The target was an ArsR family transcriptional regulator.

Target sequence: MKNGSAEFNDLDKIDRKILRVLQQDGRIANLKLAEAVHLSPTAVLERVKRLTREGYILGYEARLNPQKLSASMMVFVEVVLDRTTPDVMNAFKAAVQSRPEILECHLVAGGFDYLIKTRVADMQAYRELIGSVIWSLPGVRETHTYAVMEEVKNTNLLPI

Starting minibinder sequence: DAERRERLLDIATEAVALTVEIYRHAQRTGEFRRIDVPRTISPDADPDEERARLEAAIREFRR

Modelled complex:
């Protein structure tokens, strides 16, 4: 029995297959998607609209190749703040949101406060990033940098 | 303070570069060495102290 607040967890098998296909090829034609899941094109279109409306599909975007776009050097930065009070943390988060150079920023449970992911072209670009972006974020007491030597696996595909 | 910050940026960048060099050396040679590179840097740190720590790591790598 479902209640209204929990119903988003109840995908049927066809919904799951639609999501699996779409995350591999978000540009798939509706007719081909319908063939893949053995439904009419109208039925598939309705399901995709519902999955989008209900928040299972957040959007579509091109997957860019950072090696060809001067972004080949992936860097993680651990950040420790001076204080972990709401005013400092809110200022830090707002500053992070305004910086497109920061690809990810996560509050973590551990020996530091935030984990930042970024990409730069080379070591000189890293120097500029740490100095003008990271160290300029409000409240930063220390940073610890990890240059990624190999991206062994980097995927956003969910195992559904 | 601007000069101190520029010195710290140089040190931070050189430290990251050293970690890359150590890894590449290990891949070429099969020789894996644990070298303590000063990668935790405060923007307010003493550059002379941080430079000394980095130079010690460089000397150990080249030993």
């Amino acid at each position: 029995m479902k209640n209204g607040s929990a119903e988003f967890n109840d995908l049927d098998k066809i919904d799951r297959k639609i999501l699996r296909v779409l995350q591999q090829d978000g540009r798939i034609a509706n007719l081909k998607l319908a063939e893949a899941v053995h439904l009419s094109p109208t039925a598939v279109l309705e399901r995709v609209k519902r999955l989008t409306r209900e928040g299972y599909i957040l959007g579509y975007e091109a997957r860019l190749n950072p090696q060809k776009l001067s972004a080949s050097m992936m860097v993680f930065v651990e950040v420790v703040l001076d204080r972990t009070t709401p005013d400092v943390m809110n200022a830090f988060k707002a500053a992070v949101q305004s910086r497109p150079e920061i690809l990810e920023c996560h509050l973590v449970a551990g020996g530091f406060d935030y984990l930042i992911k970024t990409r730069v072209a080379d070591m000189q670009a890293y120097r500029e990033l740490i100095g003008s972006v990271i160290w300029s974020l409000p409240g930063v007491r220390e940073t610890h940098t990890y240059a990624v030597m190999e991206e062994v696996k980097n995927t956003n595909l969910l195992p559904i | 303070d601007a000069e101190r910050r520029e010195r710290l940026l140089d040190i931070a960048t050189e430290a990251v570069a050293l970690t890359v060099e150590i890894y590449r050396h290990a891949q070429r040679t099969g020789e894996f060495r644990r070298i303590d590179v000063p990668r935790t840097i405060s923007p307010d740190a003493d550059p002379d102290e941080e430079r000394a720590r980095l130079e010690a790591a460089i000397r150990e790598f080249r030993r």

Every structure and every effect on binding described here was computed rather than measured.

The first mutant changed binder leucine 9 to aspartate, and in prediction it looked like a far worse binder than the starting sequence, which remained the working design. Leu9, on the first helix, had rested against the target's Arg127, Ile130, Gly131 and Trp135, whereas the mutant could not be placed reliably. Burying a carboxylate in this largely nonpolar patch was probably too costly.

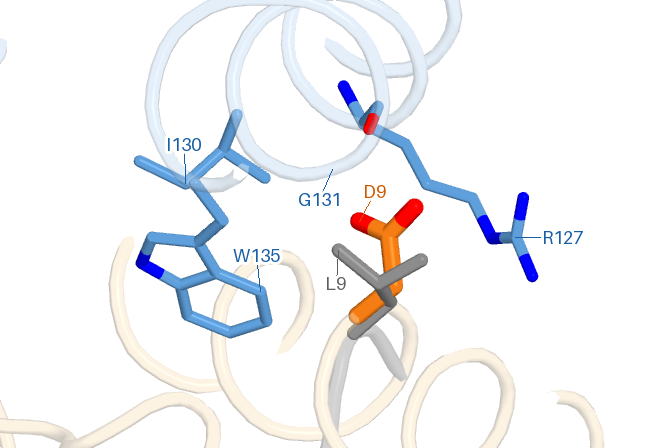
Binder leucine 9 to aspartate, with the old side chain gray, the new one orange, and target Arg127, Ile130, Gly131 and Trp135 blue. The close-ups each come from a single predicted structure, whose polar contacts are dashed; the discussion ignores those that don't recur across predictions.

Incorporating leucine 8 to serine and aspartate 10 to tryptophan was predicted to reduce affinity sharply. On the binder's helix, Leu8 had touched target Trp135 and Asp10 had formed a salt bridge with target Arg127. No dependable binding mode emerged, and removing either the nonpolar contact or the charge could have been responsible.

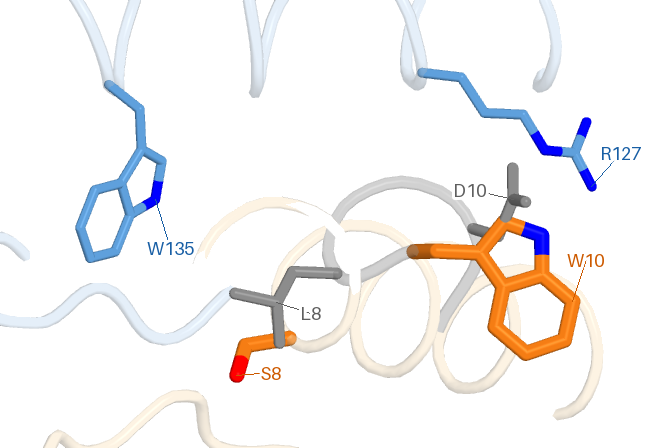
Leucine 8 to serine and aspartate 10 to tryptophan, with target Arg127 and Trp135.

With threonine 13 changed to arginine, computed affinity decreased greatly relative to the working design. Thr13 had fitted against the target's Met123 and Arg127, and the mutant's placement was uncertain. A long cationic side chain plausibly crowded this site and repelled Arg127.

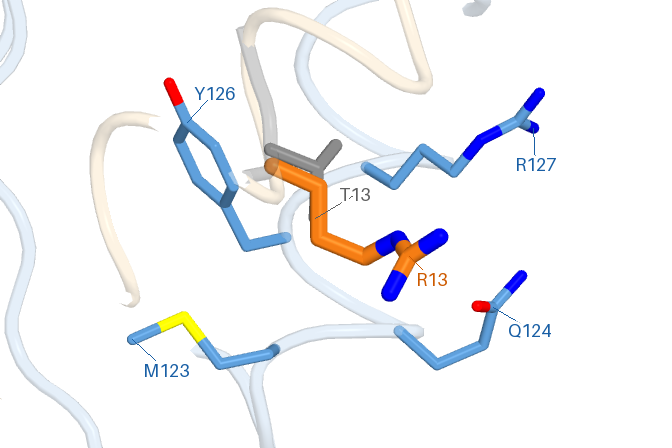
Threonine 13 to arginine, with target Met123, Gln124, Tyr126 and Arg127.

Following valine 20 to isoleucine and arginine 39 to valine, the modelled complex showed improved binding. On the helix, the larger Ile20 kept the contact with target Met149 and also reached Ala147. In the loop, Val39 stayed against target His144 and added a backbone hydrogen bond to target Thr145, while binder Thr40 settled against His144. Neither edit could be credited alone, and both entered the working design.

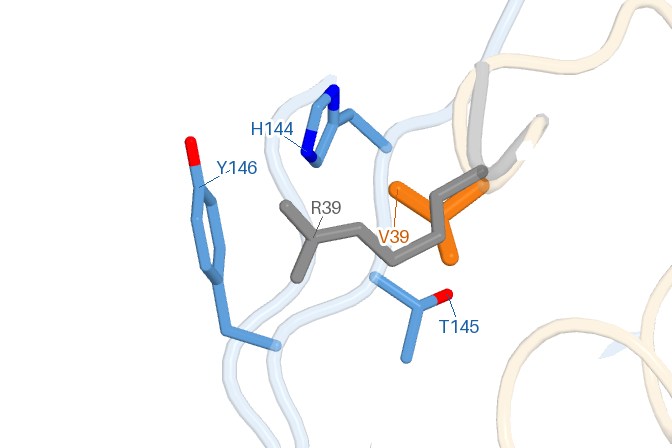
Arginine 39 to valine, with target His144, Thr145 and Tyr146.

Valine 16 to aspartate with valine 39 to methionine likely disfavored complex formation, by a large predicted margin. Val16 had nestled among the target's Met123, Tyr126 and Thr145, and Val39 had paired with the Thr145 backbone. The mutant found no convincing position. Burial of a charge at 16 was a reasonable suspect, although the loop edit may have contributed.

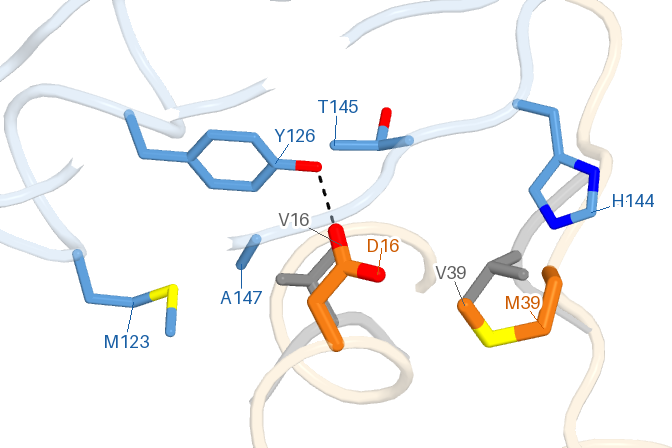
Valine 16 to aspartate and valine 39 to methionine, with target Met123, Tyr126, His144 and Thr145.

For glutamate 6 to lysine with aspartate 10 to glutamine, the direction of predicted binding was steeply downward. Both acids had formed salt bridges with target Arg127. Lys6 only grazed it, Gln10 touched it and offered a neutral hydrogen bond, and binder Arg5 lost its bond to the backbone of target Gly131. Arg127 appeared to need negative charge nearby.

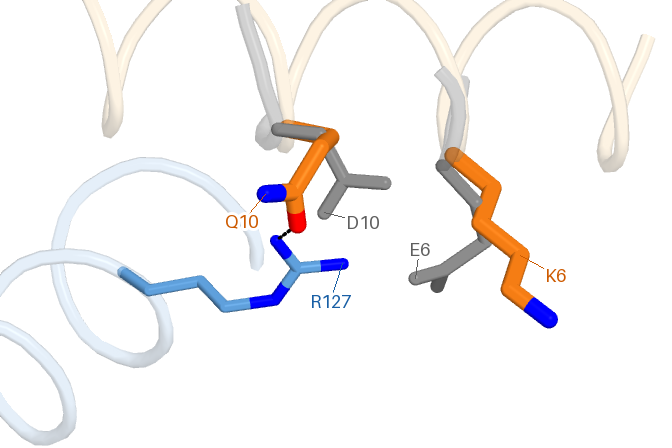
Glutamate 6 to lysine and aspartate 10 to glutamine, with target Arg127.

The mutant carrying threonine 40 to serine and isoleucine 41 to methionine looked, in prediction, neither better nor worse than the working design. On the binder's strand, Ser40 kept the hydrogen bond to target His144 but lost contact with Glu142. Met41 still lay against target Trp135 and paired with Thr143, adding a further hydrogen bond there. The strand seemed to tolerate these conservative edits, but they were not kept.

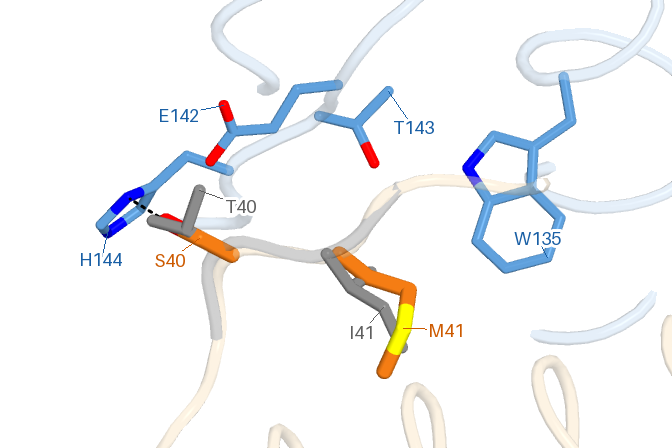
Threonine 40 to serine and isoleucine 41 to methionine, with target Trp135, Glu142, Thr143 and His144.

Incorporating valine 39 to isoleucine was predicted to reduce affinity. Ile39 still touched target His144, but the backbone bond to Thr145 disappeared. The extra carbon may have nudged the loop out of position, showing how a side chain can influence a bond made by the backbone.

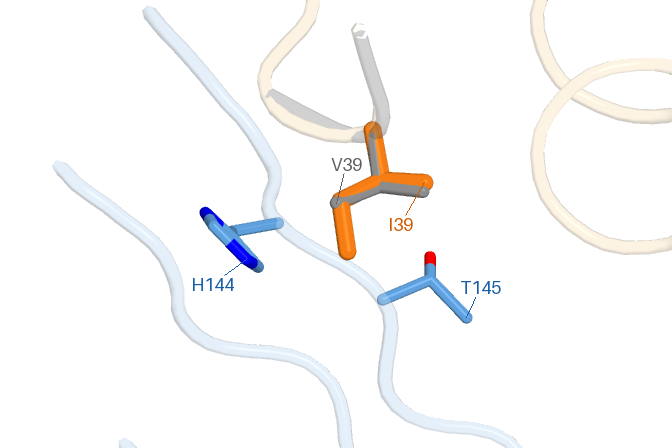
Valine 39 to isoleucine, with target His144 and Thr145.

After serine 42 to arginine, modelled affinity decreased. Ser42, on the strand, had hydrogen-bonded to the backbone of target Arg141, whereas Arg42 merely leaned on target Glu142 without forming a salt bridge. That contact apparently did not make up for the lost bond.

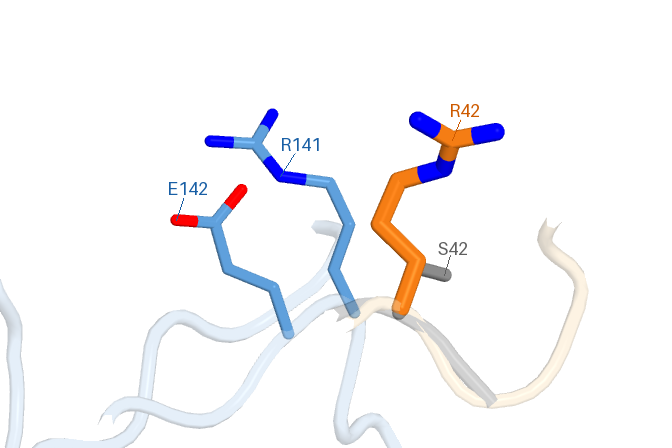
Serine 42 to arginine, with target Arg141 and Glu142.

Following arginine 5 to glycine and valine 16 to arginine, the predicted complex showed severely impaired binding. No trustworthy arrangement was found. Glycine removed a side chain that had bonded to target Gly131 and touched Trp135, and it may have loosened the helix. Arginine, like aspartate earlier, put charge into the snug site of binder Val16. The two effects could not be separated.

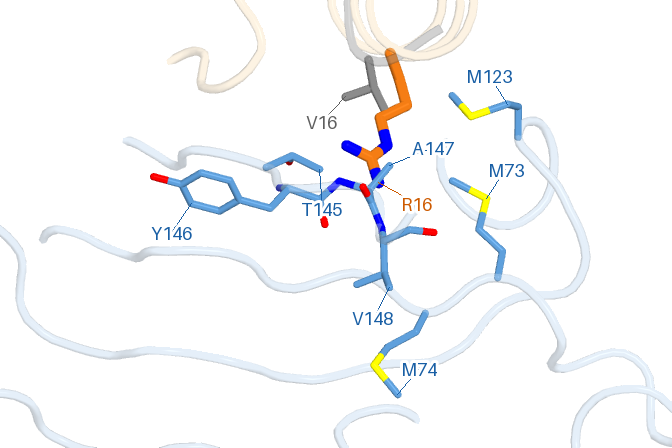
Valine 16 to arginine, laid onto the earlier design's pose, with target residues including Met73, Met123, Thr145 and Ala147.

Isoleucine 20 to tryptophan with threonine 40 to methionine was expected to strongly disfavor complex formation. Trp20 retained target Met149 but lost Ala147, and Met40 kept its neighbors but gave up the hydrogen bond to target His144. A new bond from binder Ile41 to target Thr143 did not compensate. An oversized ring, a missing hydroxyl, or both could have explained the drop.

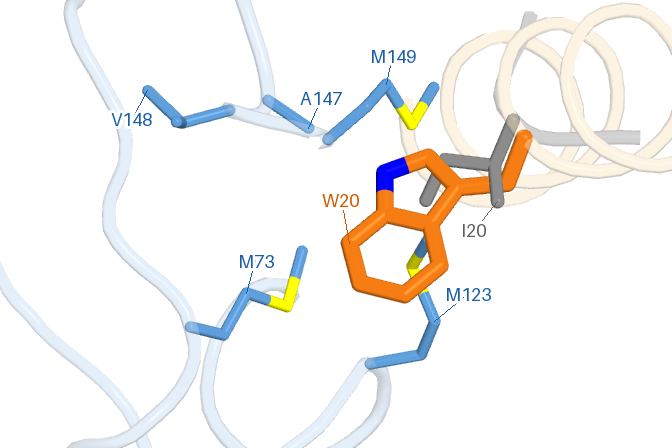
Isoleucine 20 to tryptophan, with target Met73, Met123, Ala147, Val148 and Met149.

For tyrosine 23 to arginine with serine 42 to threonine, predicted binding moved downward. On the helix, Arg23 touched target Met149 as tyrosine had. Thr42 exchanged the bond to target Arg141 for contact with Glu142, while binder Val39 lost its bond to target Thr145 and binder Thr40 its close fit against His144. The visible losses thus lay around the strand.

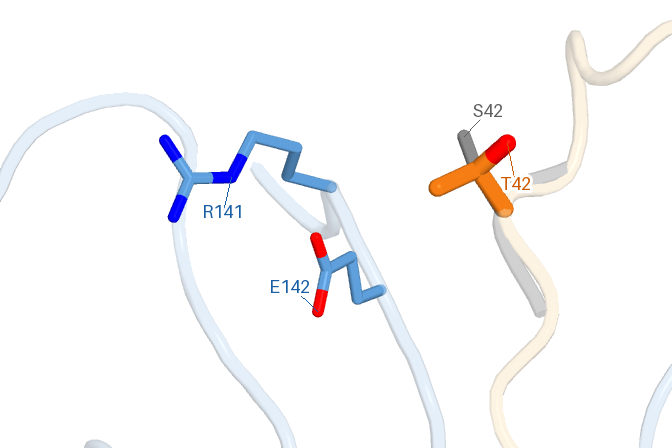
Serine 42 to threonine, with target Arg141 and Glu142.

The mutant combining alanine 17 to phenylalanine and proline 43 to valine looked about equal to the working design in predicted binding. On the helix, Phe17 met target Met123, which alanine had only brushed. In the loop, Val43 kept target Trp135, reached Val140 and Arg141, and formed a backbone bond with Arg141 as binder Ser42 lost its own. These added contacts brought no clear benefit, and neither edit was retained.

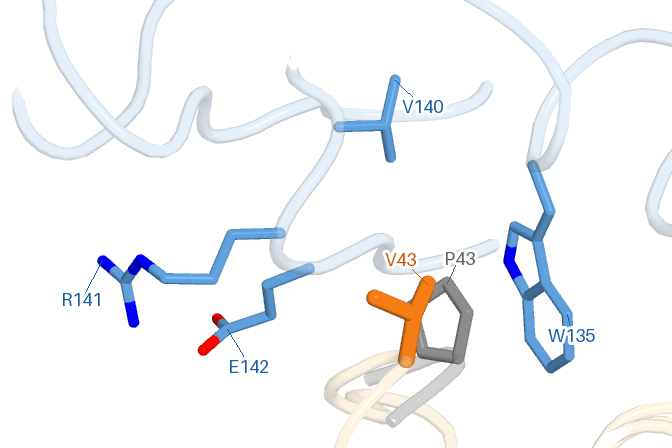
Proline 43 to valine, with target Trp135, Val140, Arg141 and Glu142.

Incorporating serine 42 to threonine alone reduced computed affinity. Thr42 again touched target Glu142, and the bonds to target Arg141 and Thr145 again vanished, along with the close fit of binder Thr40 against His144. These losses therefore did not require the edit at 23. The added methyl group probably disturbed the alignment of the strand.

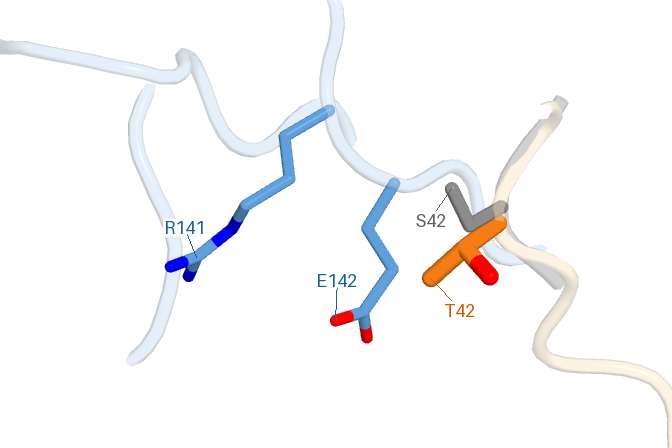
Serine 42 to threonine as a single edit, with target Arg141 and Glu142.

Predicted affinity following glutamate 6 to tryptophan decreased. Trp6 lay against target Arg127, but the salt bridge and backbone hydrogen bond of Glu6 were gone. Although aromatic rings can pair favorably with arginine, an opposite charge seemed to serve better here.

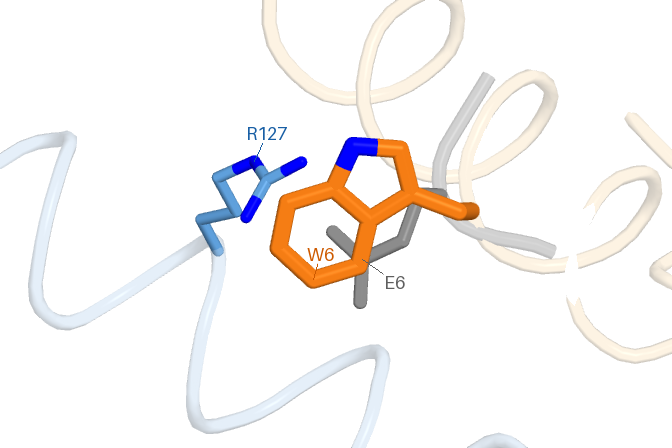
Glutamate 6 to tryptophan, with target Arg127.

Following proline 43 to leucine, the modelled complex showed improved binding, and the edit joined the working design. Leu43 kept target Trp135, added Val140 and Arg141, and paired with the Arg141 backbone, plausibly through the amide hydrogen that proline lacks. Binder Ser42 lost its bond to Arg141, Glu6 its backbone bond to target Arg127, and Leu9 its contact with target Ile130. Valine had made the same new contacts without a gain, though alongside Phe17, so the contacts alone did not explain leucine's advantage.

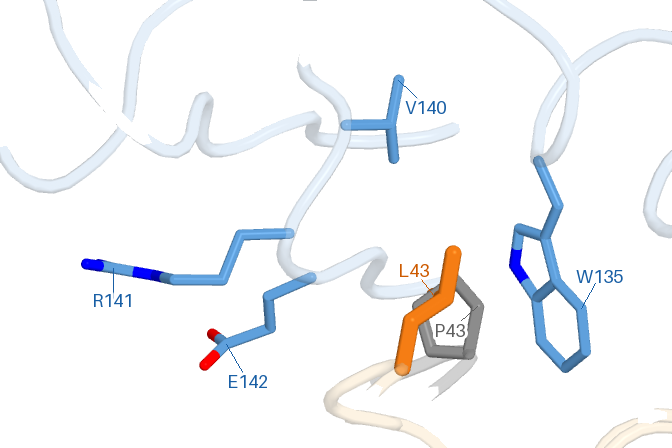
Proline 43 to leucine, with target Trp135, Val140, Arg141 and Glu142.

Valine 39 to leucine with serine 42 to alanine was predicted to favor complex formation, and both edits were carried forward. Leu39 preserved the contact with target His144 and the bond to Thr145. Ser42 by now scarcely reached target Arg141 and Glu142, and Ala42 did likewise, so the hydroxyl was probably dispensable. Binder Thr40 sat less closely against His144. None of this accounted for the gain or singled out either edit.

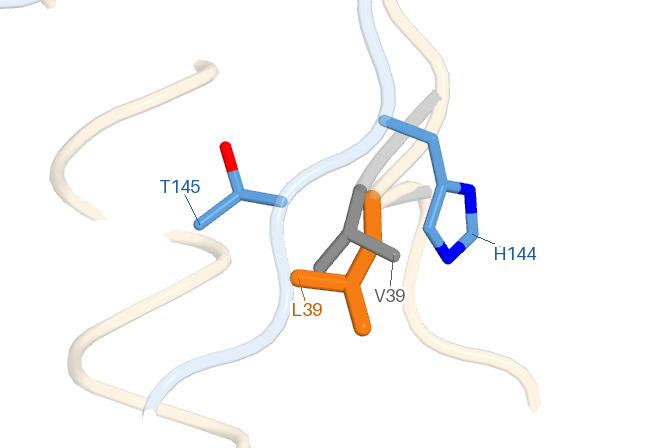
Valine 39 to leucine, with target His144 and Thr145.

For leucine 39 to isoleucine, the computed direction of binding was downward. Ile39 kept target His144 but once more lost the backbone bond to Thr145, although binder Thr40 regained its fit against His144. Since valine also branches at the beta carbon and leucine is the same size, isoleucine's particular shape was the likelier problem.

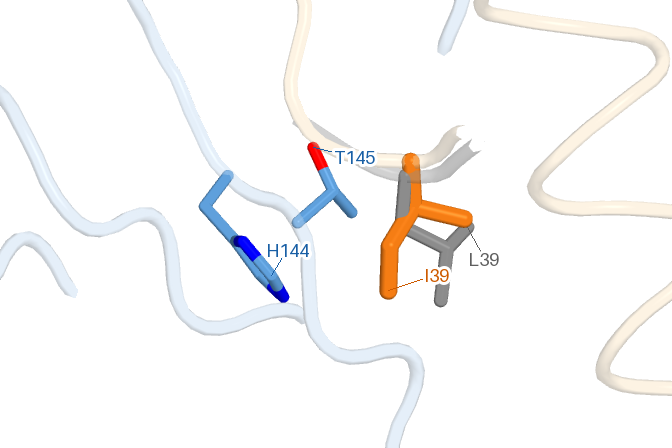
Leucine 39 to isoleucine, with target His144 and Thr145.

The mutant with threonine 13 to glutamate and leucine 43 to lysine looked like a far worse binder in prediction. Glu13 gained a salt bridge with target Arg127 and contact with Met123. Lys43 kept the backbone pairing with target Arg141 and bonded to the backbone of Trp135. However, despite other gains along the helix, binder Arg5 and Ala12 lost contact with Trp135, and Arg5 lost its bond to target Ser136. Poorer enclosure of Trp135 may have outweighed the new polar contacts.

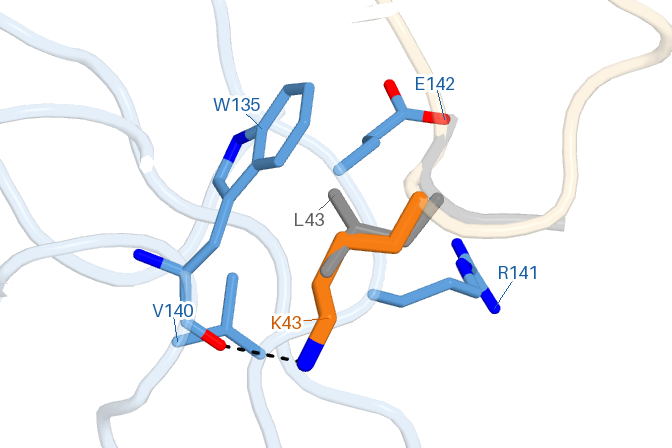
Leucine 43 to lysine, with target Trp135, Val140, Arg141 and Glu142.

The best design overall carried valine 20 to isoleucine, arginine 39 to leucine, serine 42 to alanine and proline 43 to leucine. It was predicted to bind far better than the starting sequence, through a confidently modelled interface.

Final sequence: DAERRERLLDIATEAVALTIEIYRHAQRTGEFRRIDVPLTIALDADPDEERARLEAAIREFRR

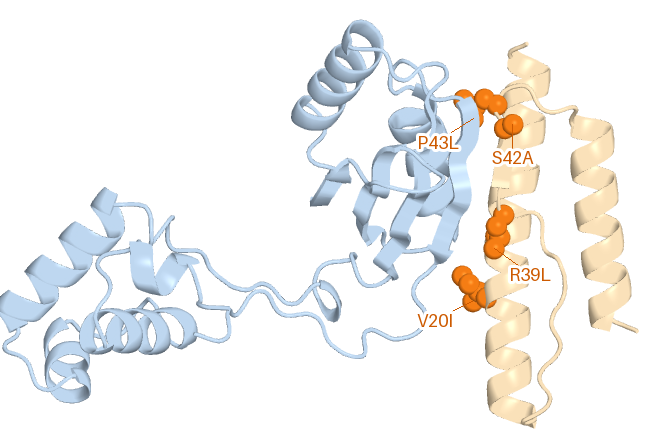
The final complex, with the target pale blue, the binder pale orange, and side chains that differ from the start as orange spheres.

The predictions favored a binder that surrounded target Trp135 with Arg5 and the nonpolar Leu8, Leu9, Ala12, Ile41 and Leu43. Along the binder's helix, they favored acids at 6 and 10 facing target Arg127, a small neutral residue at 13, and compact aliphatic residues at 16 and 20 against target Met123 and Met149, respectively. They also favored backbone pairing of binder positions 39, 41 and 43 with target Thr145, Thr143 and Arg141, with leucine at both ends, a hydroxyl at 40 and a small side chain at 42. They argued against aspartate at 9, arginine at 13, tryptophan at 6, isoleucine at 39, and threonine or arginine at 42. Less directly, since the evidence came from paired edits, they argued against charge at 16 and a bulky ring at 20.